An arginine projects from a strand of the target, an HTH asnC-type domain-containing protein, at a site that also takes in a neighboring helix and the adjoining loops. A 75-residue minibinder lies across this site. Every structure shown here, and every gain, loss or tie, comes from computation rather than measurement.

Target sequence: MLLDRFDLRILAALQDHGDMGPGDISALVNLSPSQCSRRMQQLRASGHIRAVRAVLDAAQLGIGISAYVMLTMTSHDPQRAAQFRARLCEMAEVLECQLLTGSPDMILKVATRDLASLNDLLTRHLLAAPEVATARTSIILQDVKSTSSLPLTFAGQS

Starting binder sequence: GMEELLKNYKTESEEEFVERASKMAKKMLNELQKKLDSGNLSEKTRKEIIDAMNEVIDFFADAISRFKKLKKEMQ

Backbone model:
């Protein structure tokens, strides 16, 4: 599916206001509401729009700590490493888990209620695992910028 | 320090050490949290306390990593 300039403008609007309907979007992109509805359905069907989610305020919900945790892994069985990553994916405190080239081997973004909970995560769930060799933590002092938005200026040429 | 913390590695299990390290870290973090909550801190002092919290976390993470390495070398 090739994207044109209207598709990209719809995507841009939805990245900023994911709950907008076709009527609201039509005013922004200069298409009829029926044209917007059809294009939005196509963008979902093609998988260009993977999901629509609410963005929540962690502090108001009692989630007081965010941190990055950098892991180095033992030289170990790839199947055990995959099982460890699957266990991490089950943990609600683990918001992101990326495998990296170079060092560290993995980086996690975690969110916990407090420092005691962060400590339990690090010691009892990460460092206690035989798959983990080392862990280093950086507590996030401030979210200067946090967005899921992608730069769409690179995507289309229509 | 680190040397004293690890001195009994030959007789202490990995599970026992992780529990002991976790409890020591929590106690120190709770003390630092009290300082952070004590009111009217400058931004400099607040950052120094948070940096100290991070140092506690990394110190005990390093301790656990070293303990695991020592146990592996015994085999």
């Amino acid at each position: 599916m090739l994207l044109d300039r209207f598709d990209l403008r719809i995507l841009a609007a939805l990245q900023d206001h994911g709950d907008m309907g076709p009527g609201d979007i039509s005013a922004l992109v200069n298409l009829s509401p029926s044209q917007c509805s059809r294009r939005m359905q196509q963008l979902r069907a093609s998988g260009h729009i993977r999901a629509v989610r609410a963005v929540l305020d962690a502090a108001q919900l009692g989630i007081g700590i965010s941190a990055y945790v950098m892991l180095t892994m033992t030289s170990h069985d790839p199947q055990r490493a995959a099982q460890f990553r699957a266990r991490l994916c089950e943990m609600a405190e683990v918001l992101e888990c990326q495998l990296l080239t170079g060092s560290p081997d993995m980086i996690l973004k975690v969110a916990t209620r407090d420092l005691a909970s962060l400590n339990d995560l690090l010691t009892r769930h990460l460092l206690a695992a035989p798959e983990v060799a080392t862990a280093r933590t950086s507590i996030i002092l401030q979210d200067v910028k946090s967005t899921s938005s992608l730069p769409l200026t690179f995507a289309g040429q229509s | 320090g680190m040397e004293e913390l690890l001195k009994n590695y030959k007789t202490e299990s990995e599970e026992e050490f992780v529990e002991r390290a976790s409890k020591m870290a929590k106690k120190m973090l709770n003390e630092l949290q009290k300082k952070l909550d004590s009111g009217n801190l400058s931004e400099k002092t607040r950052k120094e306390i948070i940096d100290a919290m991070n140092e506690v976390i990394d110190f005990f993470a390093d301790a656990i990593s070293r303990f695991k390495k020592l146990k592996k070398e015994m085999q």

That arginine is the target's R136. Helix 3 of the binder runs along its strand, while helix 2 faces the target helix bearing L115, N119 and T123. Each variant is made from, and compared with, the parent sequence, meaning the best design up to that point.

## S22Q

S22Q, in helix 2, underperforms the parent sequence in silico and is dropped. Serine hydrogen bonds to the target's N119 and T123, whereas the longer glutamine reaches D120 and R124 instead. The binder's K26 also loses its salt bridge to target D120, so the new bonds come at the expense of existing ones.

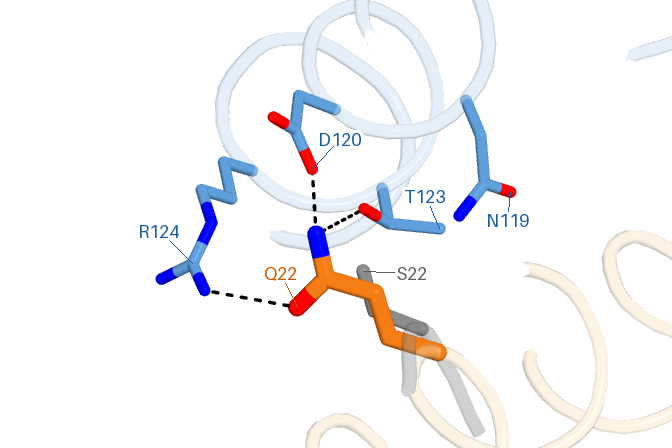
S22Q beside target N119, D120, T123 and R124, with the old side chain gray, the new one orange and target residues blue. Only one of the repeated predictions is pictured each time, with dashes for its possible hydrogen bonds; the text goes by what most predictions agree on, which may be fewer bonds.

## M53R

M53R, in helix 3, is predicted to weaken binding greatly and is rejected. Methionine rests against the target's L115, but with arginine no reliable bound arrangement emerges. A long, charged side chain probably suits this hydrophobic spot poorly.

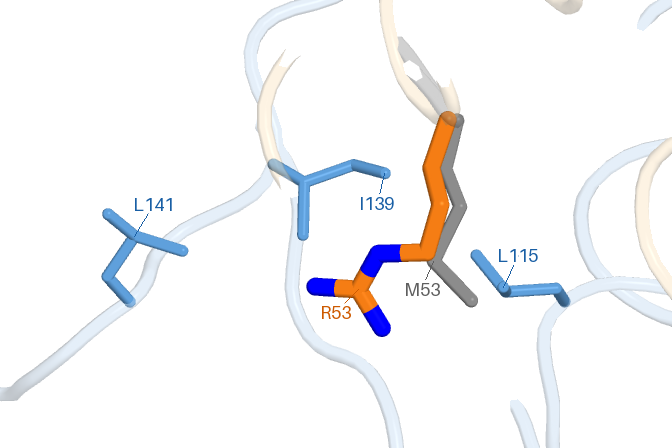
M53R with target L115, I139 and L141.

## Q33L

The helix 2 change Q33L underperforms by a wide margin in silico, so glutamine stays. It only grazes the target's L115, and the leucine variant cannot be placed on the target with confidence. So faint an original contact does not explain so large a loss.

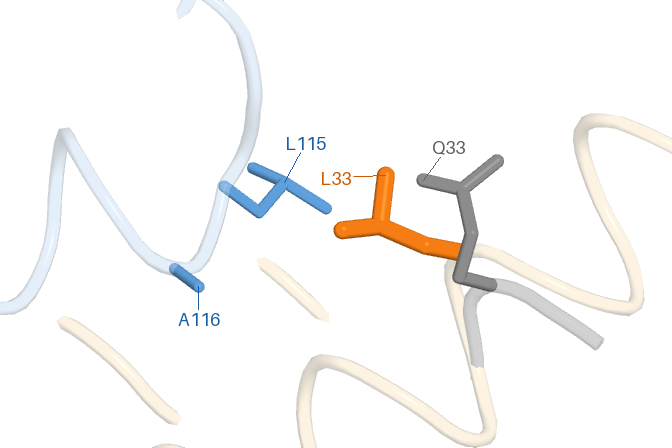
Q33L, laid onto the parent sequence's pose, near target L115 and A116.

## D58N

D58N outperforms the parent sequence in silico and is carried forward. In helix 3, asparagine gives up aspartate's salt bridge to the target's R136, but keeps the hydrogen bond to the T137 backbone and settles against that residue. Binder K26 and I57 gain packing against target D120 and L118, respectively. The closer fit may outweigh the lost charge pair.

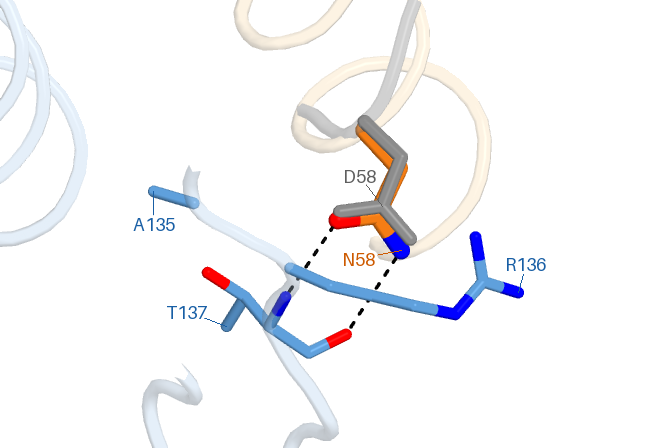
D58N alongside target A135, R136 and T137.

## K68A

K68A is predicted to weaken binding sharply, and lysine is retained. From helix 3, it hydrogen bonds to the backbone of the target's L127, A129 and V132, where a helix gives way to a loop. Alanine makes no lasting contact, and binder V18 and K26 lose packing too. The lysine's amino group likely anchors this end of the interface by engaging exposed carbonyls.

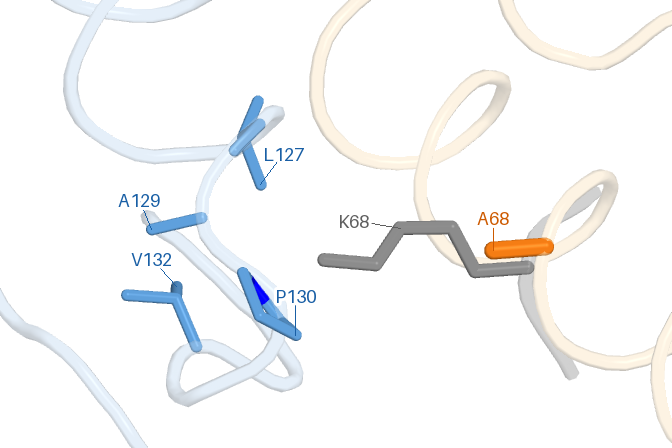
K68A with target L127, A129, P130 and V132.

## E14A

With E14A, predicted binding is essentially unchanged, and the parent sequence stands. This helix 2 glutamate merely brushes the target's A128, and alanine has no regular partner. Binder K26 loses its packing against target D120 at little apparent cost.

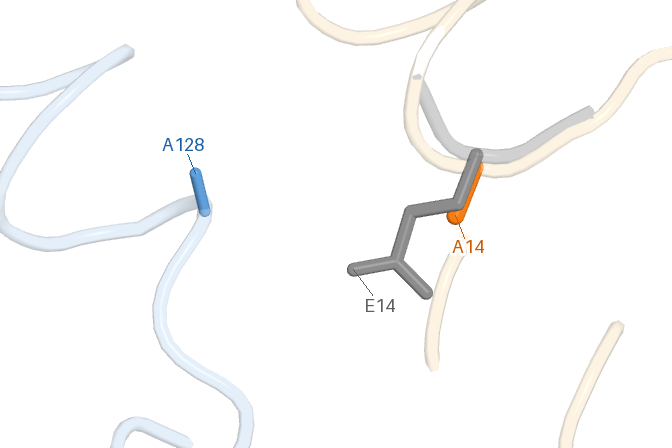
E14A near target A128.

## D37K/N54D

D37K/N54D strongly underperforms in silico and is discarded. Binder position 37 has no steady target contact with either residue. In helix 3, N54 hydrogen bonds to the backbone of the target's T137 and I139, and aspartate keeps only the I139 bond. An amide can both donate and accept hydrogen bonds, while a carboxylate only accepts. That makes N54D the likelier cause, though neither change is tested alone.

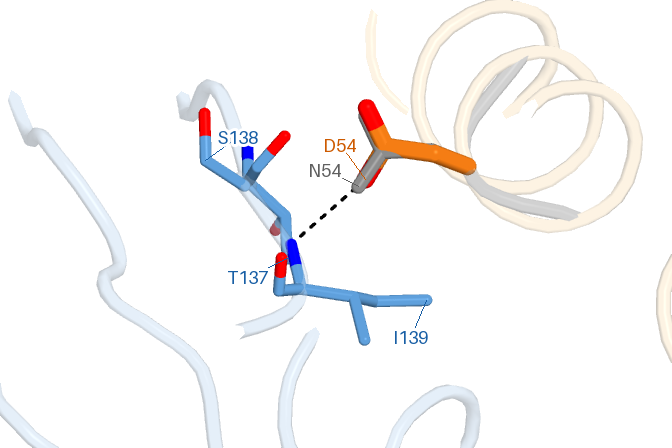
N54D beside target T137, S138 and I139.

## V18Y

V18Y performs on a par with the parent sequence in silico and is not adopted. Valine, in helix 2, touches the target's T123, while tyrosine leans on A128 instead. Binder S22 also loses its contacts with target T123 and its backbone hydrogen bond with N119, so the ring seems to trade one set of contacts for another.

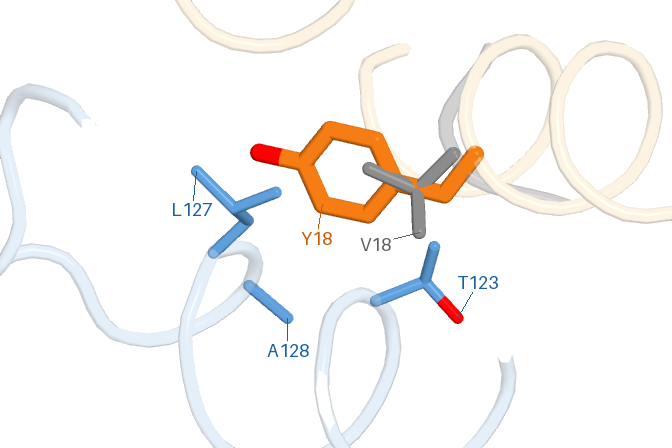
V18Y with target T123, L127 and A128.

## I64E

The helix 3 change I64E is predicted to weaken binding and is left behind. Both side chains lie against the target's T123 and L127, but glutamate brings a charge to a largely nonpolar patch, where shedding water is probably costly. Nearby, binder V18 and S22 lose some of their contacts.

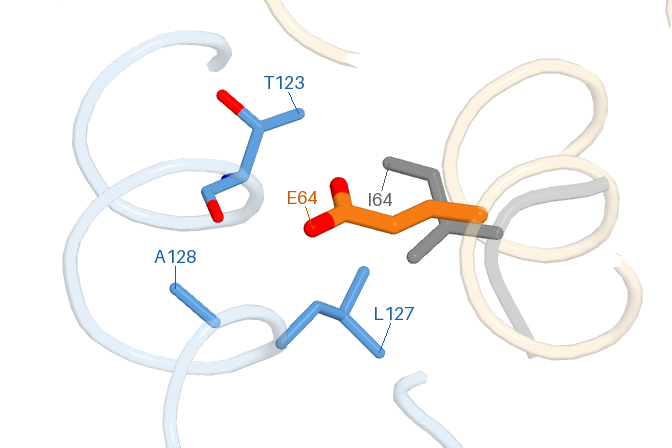
I64E against target T123, L127 and A128.

## V18I/I57L

V18I/I57L outperforms in silico and becomes the parent sequence. Binder I18 keeps valine's contact with the target's T123 and adds A128. In helix 3, isoleucine at position 57 meets target L118 and T137, whereas leucine meets L118, N119, L122 and I139. Broader hydrophobic packing plausibly outweighs the packing lost by binder K26, but the credit cannot be divided between the changes.

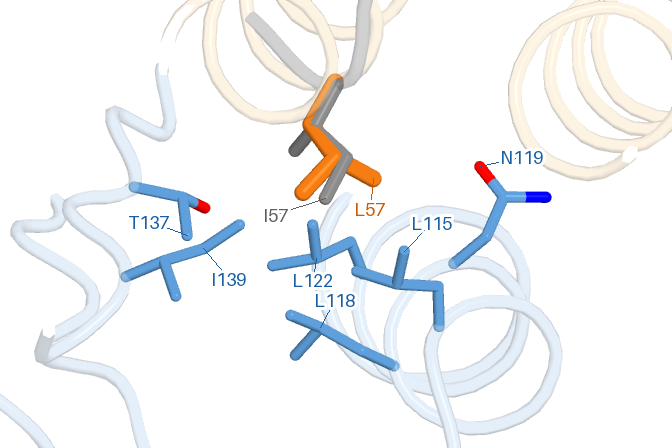
I57L among target L115, L118, N119, L122, T137 and I139.

## N54V/N58S

Together, N54V/N58S are predicted to weaken binding, so both asparagines remain. Their hydrogen bonds to the backbone of the target's T137 and I139 vanish, with valine hardly reaching I139 and serine finding no stable partner. Binder K47 and I50 also slip off target L141. This fits a role for amides in gripping the strand, although the changes are not separated.

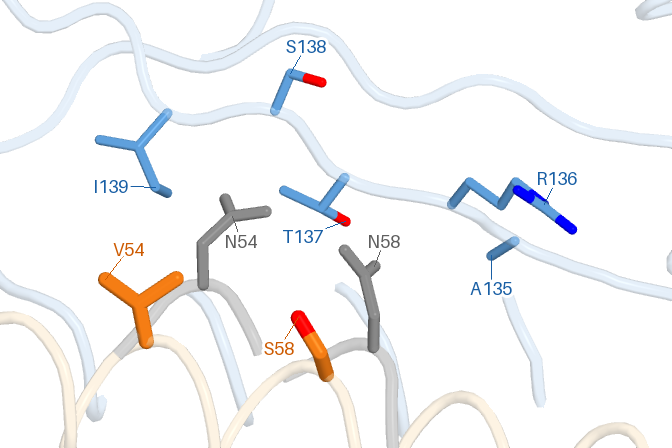
N54V/N58S along the target strand from A135 to I139.

## M53A

M53A is predicted to strengthen binding and joins the parent sequence. Alanine still touches the target's L115, as methionine does. Binder Q33 now meets target D114 and hydrogen bonds to the L115 backbone, while binder K26 regains contact with target A116. A small side chain may let helix 2 seat more closely, which also fits the poor showing of bulky arginine here.

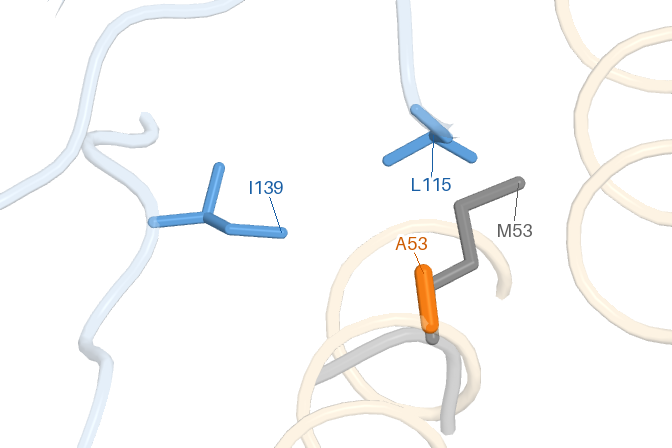
M53A with target L115 and I139.

## S22Q/S65V

S22Q/S65V roughly ties with the parent sequence in silico and is not kept. Glutamine again bonds to the target's D120 as binder K26 loses its salt bridge, but this time some contact with target N119 and T123 survives, perhaps softening the effect. In helix 3, valine stays against target T134 but lacks serine's hydrogen bond to the A133 backbone. The individual effects are unresolved.

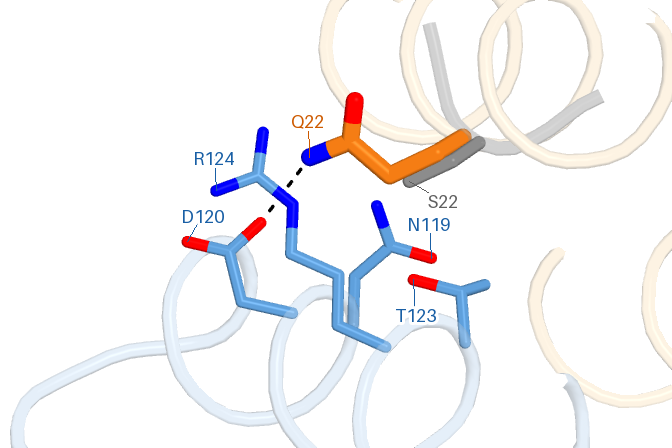
S22Q with target N119, D120, T123 and R124.

## I18V/Q33E

I18V/Q33E leaves predicted binding about where it is, and the parent sequence is unchanged. Valine gives up the contact with the target's A128. Glutamate reproduces glutamine's contacts with target D114 and L115, including the backbone hydrogen bond, suggesting that either polar side chain can serve as an acceptor, as leucine cannot.

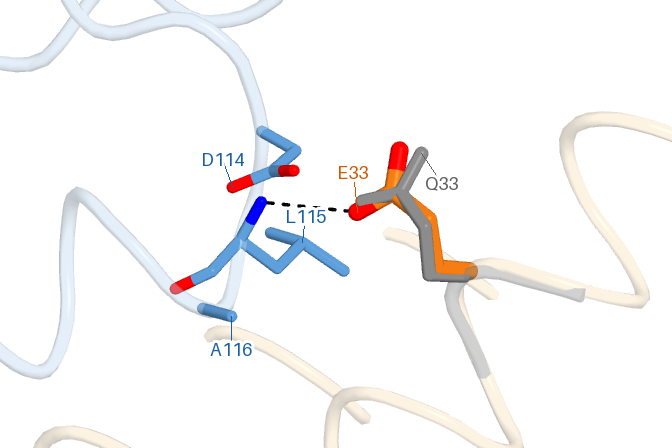
Q33E near target D114, L115 and A116.

## K27E

The charge reversal K27E is neutral in silico and is passed over. Neither residue at this helix 2 position engages the target consistently, which probably explains why its charge matters so little.

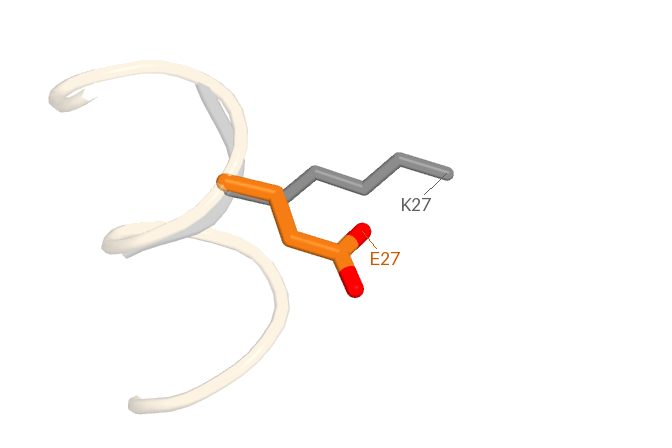
K27E, with no target residue close enough to be drawn.

## K26H

K26H makes no appreciable difference to predicted binding, so lysine stays. Histidine preserves the contact with the target's A116 and loses the salt bridge to D120, but it also removes a positive charge from beside target R124. Lost attraction and relieved repulsion may cancel.

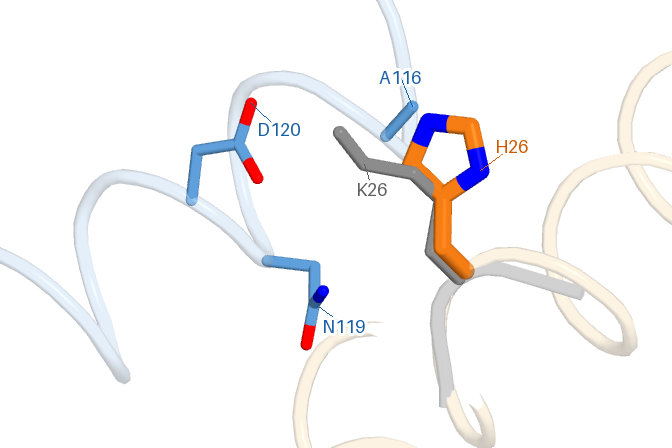
K26H facing target A116, N119 and D120.

## R46Y

In silico, R46Y comes out about level with the parent sequence and is set aside. This helix 3 arginine hydrogen bonds to the backbone of the target's L141, while tyrosine lies against the same residue. The polar and nonpolar contacts appear to be of similar worth.

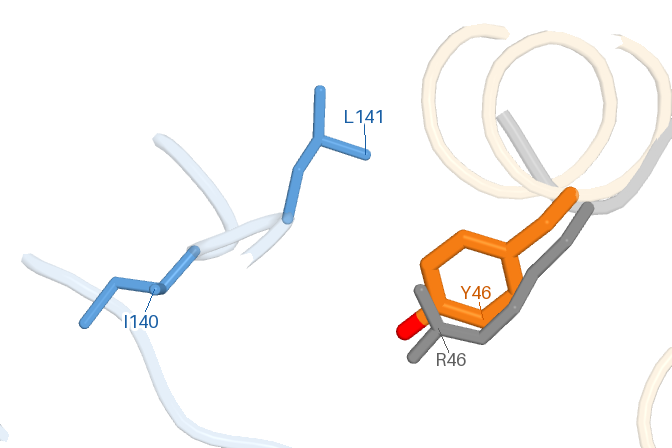
R46Y beside target I140 and L141.

## E14F/N58D

E14F/N58D is predicted neither to strengthen nor to weaken binding noticeably, and it is not carried forward. Phenylalanine makes fuller contact with the target's A128, while binder I18 loses touch with target T123. Aspartate restores the salt bridge to target R136 and keeps the T137 backbone bond. Since D58N alone is favorable earlier, the changes may offset each other, though the surrounding sequence now differs too.

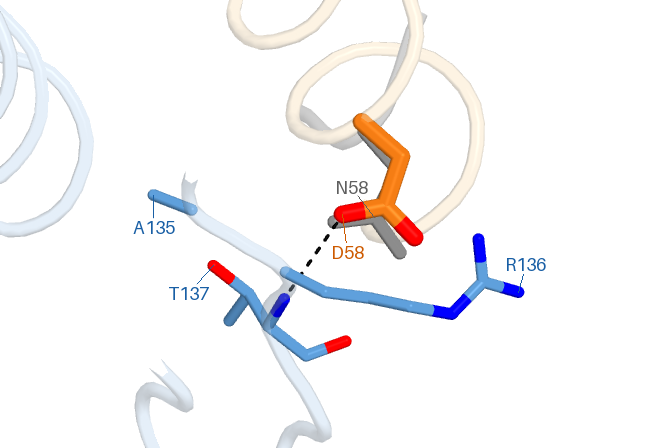
N58D with target A135, R136 and T137.

## The resulting design

The best design overall carries V18I/M53A/I57L/D58N. It far outperforms the starting sequence in silico, and its interface is predicted with confidence.

Final binder sequence: GMEELLKNYKTESEEEFIERASKMAKKMLNELQKKLDSGNLSEKTRKEIIDAANEVLNFFADAISRFKKLKKEMQ

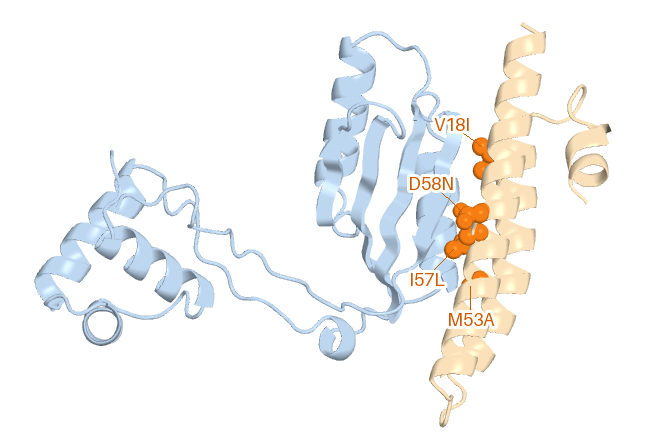
The whole final complex, with the target pale blue, the binder pale orange and side chains that differ from the start as orange spheres.

## What the target wants from a binder

The predictions favor polar side chains that hydrogen bond to the target's backbone. On the binder, that means lysine at 68 for the turn from L127 to V132, and asparagines at 54 and 58 for the strand at T137 and I139. A salt bridge to the target's R136 appears dispensable. Binder position 33 favors glutamine, with glutamate tolerated in a paired change, and serine is the safer choice at 22, opposite target N119 and T123.

Between these polar contacts, the predictions favor nonpolar residues of suitable size: alanine at binder position 53 against target L115, isoleucine at 64 against T123 and L127, and leucine at 57 together with isoleucine at 18. Binder positions 14, 26, 27 and 46 tolerate the changes tried. The things to avoid are charge at 53 or 64, leucine at 33, shortening the lysine at 68, and giving up the backbone hydrogen bonds along the target's strand.